# Editing a minibinder against a Streptosporangiaceae protein phosphatase

The starting design is a 71-residue minibinder that lays two helices against its target, a protein phosphatase from Streptosporangiaceae (possibly just one domain).

Target: MIPCSASPDCPFADGHTDPCVVPVVEGFGWVPVPSEPWNEILDGLHQGGSWVTPAEAEFDAVLTLYASAQPISGRLEQRHWPILDAEMPDESELTAAMCWVHDQWRAGRRVLVRCQAGLNRSGLVVARTLIETGVEPGEAIRLIRARRSGYALCNPRFEAHLRAMTKPTDPEPQS

Starting design: QKKYSVEESLLLEKLNNIYLKRYFKMRKEGASPEKLKELVDAFKKIYEEVEEMEDEDDRKEFLKDVIKKFQ

Predicted starting complex, target first:
């Protein structure tokens, strides 16, 4: 493994081996990107970046969330829904993308959700997919951060959106 | 905080794609830590220059020029 030779201005924690890469989102600054092109979040559901092209040997279905992607060759199911790592995307489109991922995954397929860095846009859709299966929003975020990167979902608008889905169904005694 | 337009965000995404591809290619090819640092520092400088520009048209022109240089 080749260590990062970060400058004194590197914002990354001591001892990181990942590259010093900044996903440019409004107001974010420098965020390290993991060296793995993708990681398995739950069995069959993967989150990843853009620098290795996925193939049918690894995946059955791929959702690609960044604008500059080229179509993937081969016999895999694929969807291209470019969004920005910025403001929240349209809710109805986000739901449609999440439902496609969920349907592929529930069918037993190996699914990759990828964006450019594999941190925020892919994390948003993966988290929404986990929440759809009944995982609590905070647990979905924790799992993504544990399996992909502690810097995943560092877009505060995406994190706030997900955490707001923690709506109480608590039985609260009323009168 | 500076809010980038849709066009600026797409240009920044393209620049990020160039950076990520170059970094991981160099890493896969066994580039020295010093060579990787040169790349990181060059791109940090570019991002800092963009962040310092107050005018949207200046930022867009700068980003387009930088992207063209790498393509």
């Amino acid at each position: 493994m080749i260590p990062c030779s970060a400058s004194p201005d590197c914002p990354f924690a001591d001892g990181h081996t990942d590259p010093c890469v900044v996903p440019v989102v409004e107001g974010f600054g420098w965020v390290p990107v993991p060296s793995e092109p993708w990681n398995e979040i739950l069995d069959g559901l993967h989150q990843g970046g853009s620098w290795v092209t996925p193939a049918e040997a690894e995946f059955d279905a791929v959702l690609t969330l960044y604008a500059s992607a080229q179509p993937i060759s081969g016999r895999l199911e694929q969807r291209h829904w470019p969004i920005l790592d910025a403001e929240m995307p349209d809710e109805s489109e986000l739901t449609a993308a999440m439902c496609w991922v969920h349907d592929q995954w529930r069918a037993g397929r190996r699914v990759l959700v990828r964006c450019q860095a594999g941190l925020n846009r892919s994390g948003l859709v993966v988290a929404r997919t986990l929440i759809e299966t009944g995982v609590e929003p905070g647990e979905a975020i924790r799992l993504i951060r544990a399996r992909r990167s502690g810097y995943a979902l560092c877009n505060p608008r995406f994190e706030a959106h997900l955490r707001a889905m923690t709506k109480p169904t608590d039985p609260e005694p009323q009168s | 905080q500076k809010k980038y337009s849709v066009e600026e965000s797409l240009l920044l995404e393209k620049l990020n794609n160039i950076y990520l591809k170059r970094y991981f290619k160099m890493r896969k090819e066994g580039a020295s830590p010093e060579k990787l640092k040169e790349l990181v520092d060059a791109f940090k400088k570019i991002y800092e220059e963009v962040e310092e520009m107050e005018d949207e048209d200046d930022r867009k022109e700068f980003l387009k020029d930088v992207i063209k240089k790498f393509q």

On the binder's first helix, Val6, Ser9 and Leu10 rest on target Leu84, Glu13 forms a salt bridge with target Arg121, and Leu20 and Phe24 meet target Trp51. On the second, Lys44 and Tyr47 lie against target Trp30.

All structures and binding effects are predictions from computer models, not measurements. Each trial edits the parent, the best binder so far, and is compared with it.

## Trial 1

Q: Binder Glu51, on the second helix, has no steady target contact. What does glutamate 51 to lysine do?

A: Predicted affinity holds level, and the parent stays. Lysine makes no steady contact either, which probably explains why reversing the charge matters little.

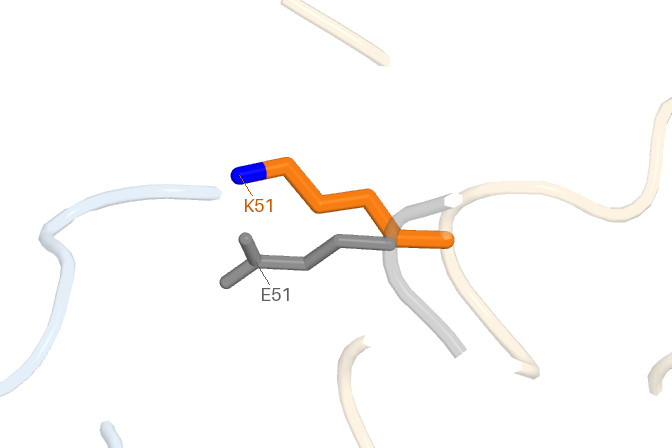
Glutamate 51 to lysine, old side chain gray and new orange; target residues, blue in close-ups, are too distant to appear. These views use one predicted model apiece and draw its polar contacts as dashes; a bond that most other predictions lack is treated as absent in the text.

## Trial 2

Q: Binder Gln1 grazes target Gly27, and Tyr47 packs against target Trp30. What follows from glutamine 1 to methionine with tyrosine 47 to glycine?

A: Predicted affinity falls sharply, and no reliable pose emerges. Glycine removes an aromatic ring and tends to destabilize helices, making it the likelier cause, though neither edit is isolated.

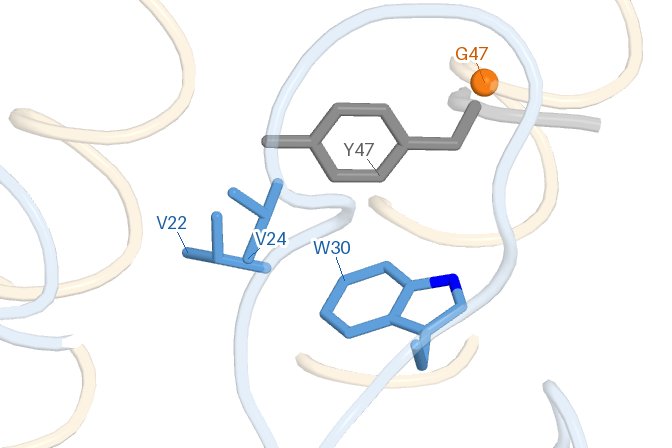
Tyrosine 47 to glycine, with target Val22, Val24 and Trp30.

## Trial 3

Q: Binder Leu20 contacts target Trp51 and Gln116, while Lys44 leans on target Trp30. How does leucine 20 to valine with lysine 44 to alanine fare?

A: This is a far poorer predicted binder, and its placement is uncertain. Both edits shorten side chains that cover tryptophans, so either could cost packing.

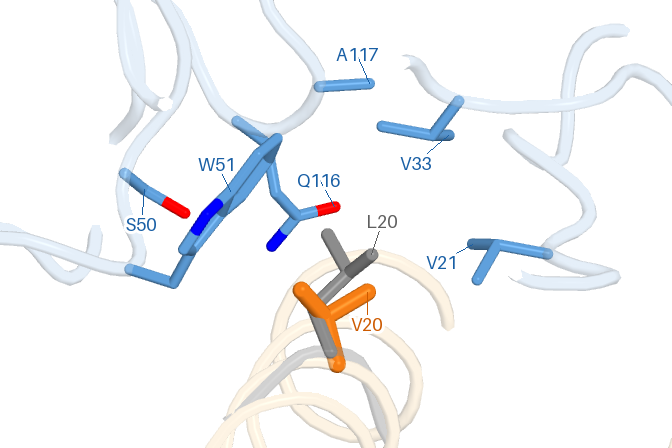
Leucine 20 to valine, overlaid on the parent's pose, near target Trp51 and Gln116.

## Trial 4

Q: Binder Gln1 and Arg27 lightly touch target Gly27 and Ser35, respectively. What about glutamine 1 to phenylalanine with arginine 27 to glutamate?

A: Predicted affinity falls. Phe1 settles on target Gly27 and Glu27 still brushes target Ser35, but the binder shifts. Its Glu13 loses a hydrogen bond to the target's Ala67 backbone, perhaps offsetting the new packing.

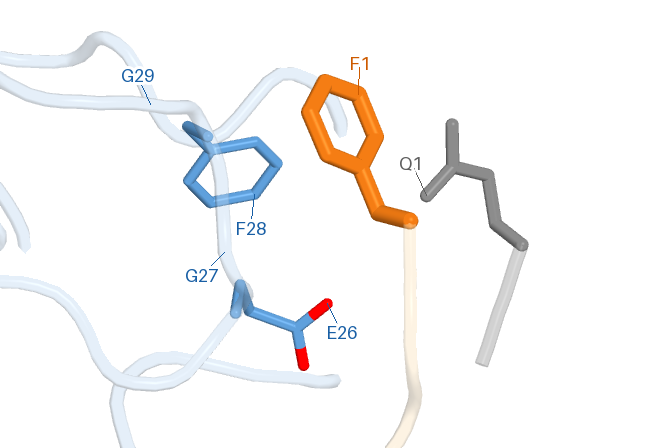
Glutamine 1 to phenylalanine, near target Gly27 and Phe28.

## Trial 5

Q: Binder Ser9 sits against target Leu84, while Glu51 lacks steady contacts. What does serine 9 to glutamine with glutamate 51 to lysine bring?

A: Predicted affinity rises, and both edits enter the parent. The longer Gln9 reaches target Val25 as well as Leu84. Lys51 remains out of contact and was neutral alone, so glutamine probably supplies the gain.

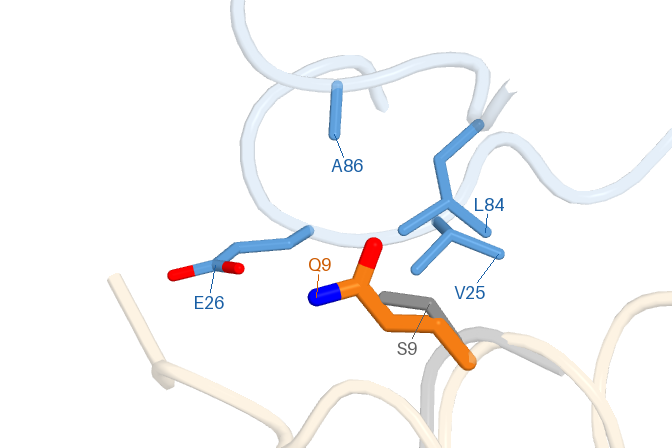
Serine 9 to glutamine, with target Val25 and Leu84.

## Trial 6

Q: Binder Asn16 hydrogen-bonds to target Gln116 and the Pro23 backbone, and Asn17 to target Ser50. What happens with asparagine 16 to serine and asparagine 17 to threonine?

A: The result is a better predicted binder, and both edits carry forward. Ser16 only skims target Gln116, and Thr17 skims target Ser50, Tyr66, Ser68 and Gln116. Binder Gln1 gains a hydrogen bond to the target's Gly27 backbone. Compact side chains may seat more easily, but the contacts do not clearly explain the gain.

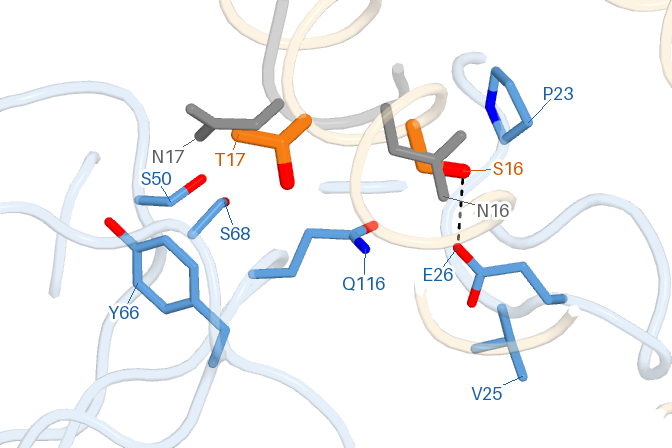
Asparagine 16 to serine and asparagine 17 to threonine, near target Pro23, Ser50 and Gln116.

## Trial 7

Q: Binder Thr17 grazes target Ser50, Tyr66, Ser68 and Gln116, and Val40 grazes target Pro11 and Phe12. How do threonine 17 to glutamine and valine 40 to threonine perform together?

A: The pair makes a poorer predicted binder. Gln17 hydrogen-bonds to target Ser68 and presses on Gln116, while Thr40 brushes target Trp30. Extra bulk at 17 or polarity at 40 could be responsible.

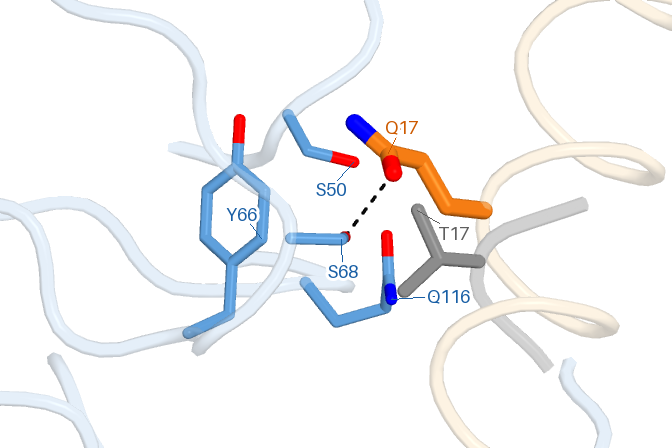
Threonine 17 to glutamine, with target Ser68 and Gln116.

## Trial 8

Q: Binder Thr17 keeps those same light contacts. What does threonine 17 to leucine do alone?

A: Predicted affinity falls. Leu17 packs against target Tyr66 and the pose moves, suggesting that this largely polar spot accommodates larger side chains poorly.

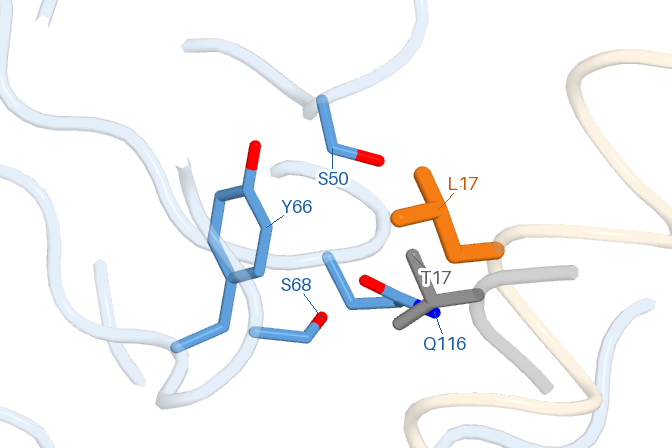
Threonine 17 to leucine, with target Tyr66 and Ser68.

## Trial 9

Q: Binder Lys3 has no steady contact, and Leu10 rests on target Leu84. What comes of lysine 3 to tyrosine with leucine 10 to isoleucine?

A: The variant is a poorer predicted binder. Tyr3 finds no partner, Ile10 merely brushes target Ala67 and Leu84, and binder Gln1 loses its hydrogen bond. Isoleucine's earlier branching may fit less well.

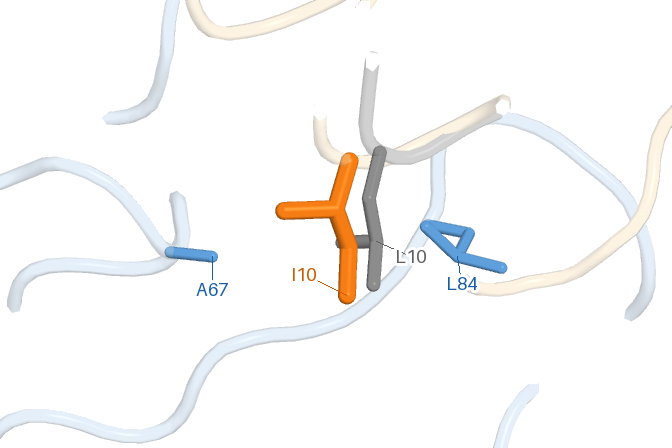
Leucine 10 to isoleucine, with target Ala67 and Leu84.

## Trial 10

Q: Binder Leu10 meets target Leu84, and Arg27 skims target Ser35. What about leucine 10 to valine with arginine 27 to phenylalanine?

A: Predicted affinity falls steeply. Val10 trades target Leu84 for Ala67, Phe27 grazes target Thr17, and binder Lys14 gains contact with target Ser68. Leaving Leu84 may hurt, though losing the arginine could too.

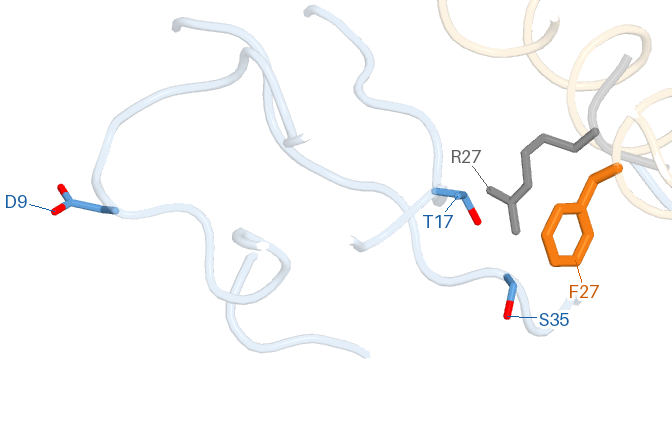
Arginine 27 to phenylalanine, with target Asp9, Thr17 and Ser35.

## Trial 11

Q: Binder Gln9 lies on target Leu84, and Lys37 brushes target Met1 and Pro11. What follows from glutamine 9 to valine with lysine 37 to valine?

A: Predicted affinity falls. The pose shifts, Val9 only just reaches target Val25 and Leu84, and Val37 has no steady contact. Either valine may be too short.

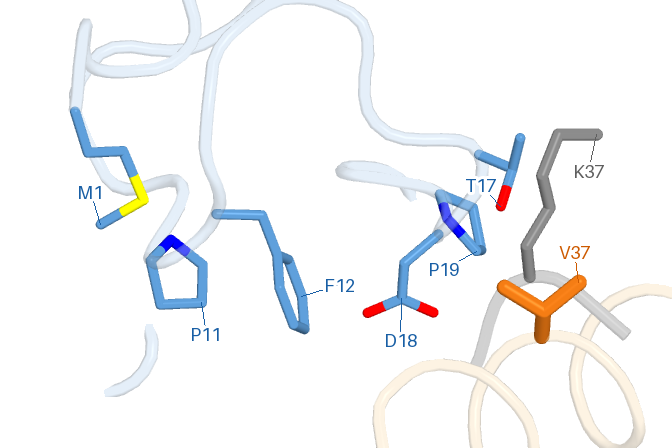
Lysine 37 to valine, near target Met1 and Pro11.

## Trial 12

Q: Binder Tyr19 covers target Val22 and Trp30. What does tyrosine 19 to aspartate do?

A: It gives a poorer predicted binder. Asp19 keeps target Val22 but loses Trp30, and binder Gln1 loses its hydrogen bond. New contacts from binder Leu12, Ser16 and Leu20 do not compensate, probably because a small charged group suits this hydrophobic patch badly.

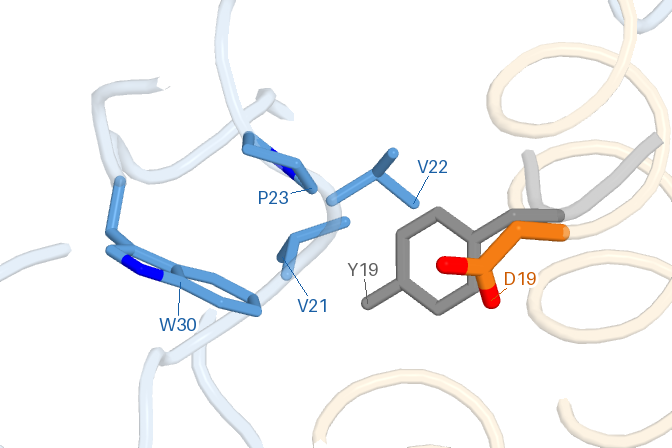
Tyrosine 19 to aspartate, with target Val22 and Trp30.

## Trial 13

Q: Binder Phe43, on the second helix, makes no steady target contact. How does phenylalanine 43 to leucine fare?

A: Predicted affinity rises, and Leu43 joins the parent. It packs against target Pro23 and Trp30 in a shifted pose. Binder Tyr4 and Leu12 now reach target Phe28, and Ser16 hydrogen-bonds to target Gln116, although Glu13 loses its bond to target Ala67. The smaller, more flexible leucine seems to allow closer seating.

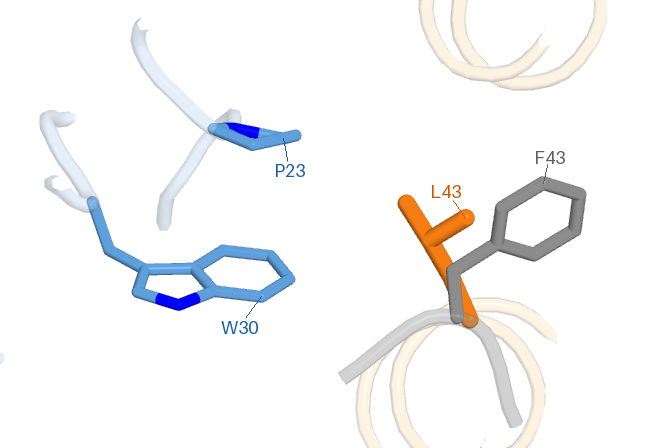
Phenylalanine 43 to leucine, with target Pro23 and Trp30.

## Trial 14

Q: Binder Thr17 still skims target Ser50, Tyr66, Ser68 and Gln116. What does threonine 17 to glutamine do alone in this parent?

A: Predicted affinity falls. Gln17 contacts target Tyr66 and hydrogen-bonds to Ser68, but binder Ser16 loses its bond to target Gln116. As with leucine, the added length may disturb the fit.

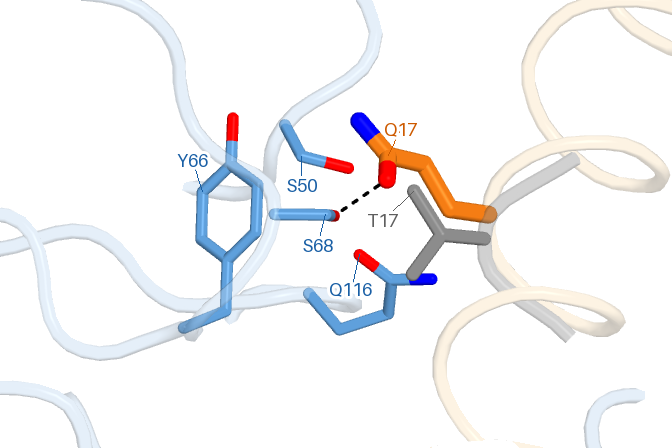
Threonine 17 to glutamine, with target Tyr66, Ser68 and Gln116.

## Trial 15

Q: Binder Leu10 and Leu12 rest on target Leu84 and Phe28, respectively. What happens with leucine 10 to lysine and leucine 12 to tyrosine?

A: This is a much poorer predicted binder. Lys10 hardly reaches target Leu84, and Tyr12 moves to target Val25. Binder Tyr4, Ser16 and Lys37 also lose interactions. Disrupting two hydrophobic contacts is a plausible cause, though the edits' shares are unknown.

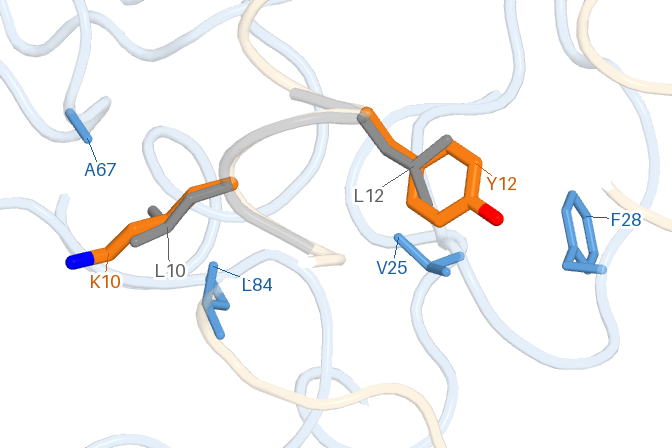
Leucine 10 to lysine and leucine 12 to tyrosine, with target Val25, Phe28 and Leu84.

## Trial 16

Q: Binder Ser16 touches target Pro23 and hydrogen-bonds to Gln116. What does serine 16 to asparagine change?

A: Predicted affinity is essentially unchanged, so serine stays. Asn16 preserves both interactions, and binder Glu13 regains its bond to target Ala67. Either small polar residue appears to serve, hinting that Thr17 drove the gain in trial 6.

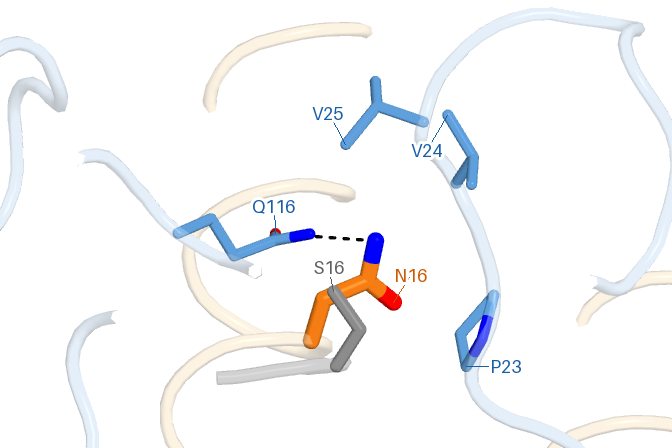
Serine 16 to asparagine, with target Pro23 and Gln116.

## Trial 17

Q: Binder Ser16 meets target Pro23 and Gln116, while Glu48 has no steady contact. What about serine 16 to asparagine with glutamate 48 to aspartate?

A: Predicted affinity stays about level, and the parent remains. Asn16 hydrogen-bonds to target Gln116 and the Val22 backbone, while Asp48 finds no partner. Binder Glu13 regains its bond to target Ala67, but binder Arg27 loses one to target Thr17, so the changes may cancel.

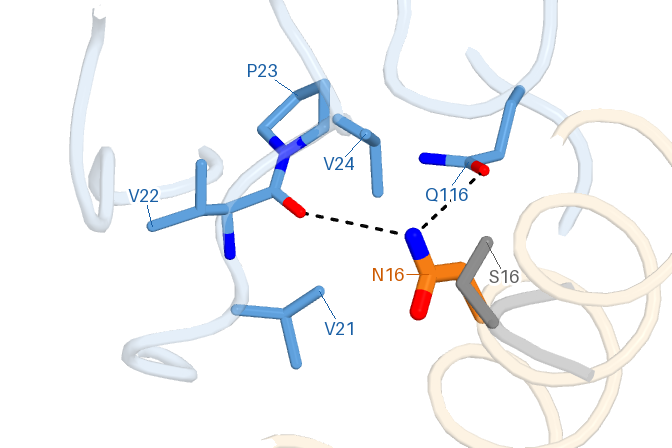
Serine 16 to asparagine, with target Val21, Val22 and Gln116.

## Trial 18

Q: Binder Thr17 has its light contacts around target Ser68, and Tyr47 now lies on target Pro23 and Phe28. How does threonine 17 to glutamine with tyrosine 47 to phenylalanine fare?

A: Predicted affinity falls a long way. Gln17 hydrogen-bonds to target Ser68 and Gln116, binder Ser16 loses its bond, and Phe47 moves to target Trp30. Gln17 alone cost less, suggesting that tyrosine's hydroxyl helps position the ring.

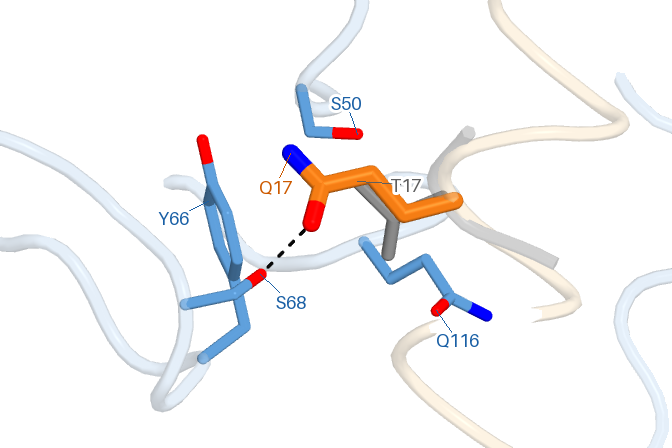
Threonine 17 to glutamine, with target Ser50, Tyr66, Ser68 and Gln116.

## What this target wants

The best design comes from trial 13 and is a far better predicted binder than the start, with a confidently modelled interface. It carries Gln9, Ser16, Thr17, Leu43 and Lys51.

Final design: QKKYSVEEQLLLEKLSTIYLKRYFKMRKEGASPEKLKELVDALKKIYEEVKEMEDEDDRKEFLKDVIKKFQ

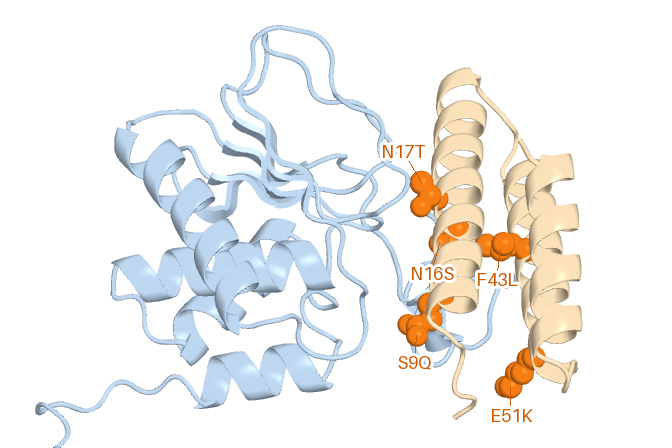
The final complex, target pale blue and binder pale orange, with side chains that differ from the start as orange spheres.

The predictions favor covering the target's exposed hydrophobic residues. Binder Val6, Leu10 and the long Gln9 gather at target Leu84, while Leu20 and Phe24 cover target Trp51. Binder Tyr4, Leu12, Leu43, Lys44 and Tyr47 share the target's Pro23, Phe28 and Trp30 patch, where leucine suits position 43 better than phenylalanine.

Among polar positions, the favored design keeps binder Glu13 paired with target Arg121, serine or asparagine at 16 facing target Gln116, and a compact threonine at 17. Binder positions 48 and 51 tolerate the edits tried.

The predictions argue against glutamine or leucine at binder position 17 and aspartate at 19. They also discourage replacing binder Leu10, Leu20, Arg27, Lys44 or Tyr47, though that evidence comes from paired edits. An added hydrogen bond does not by itself mean higher predicted affinity.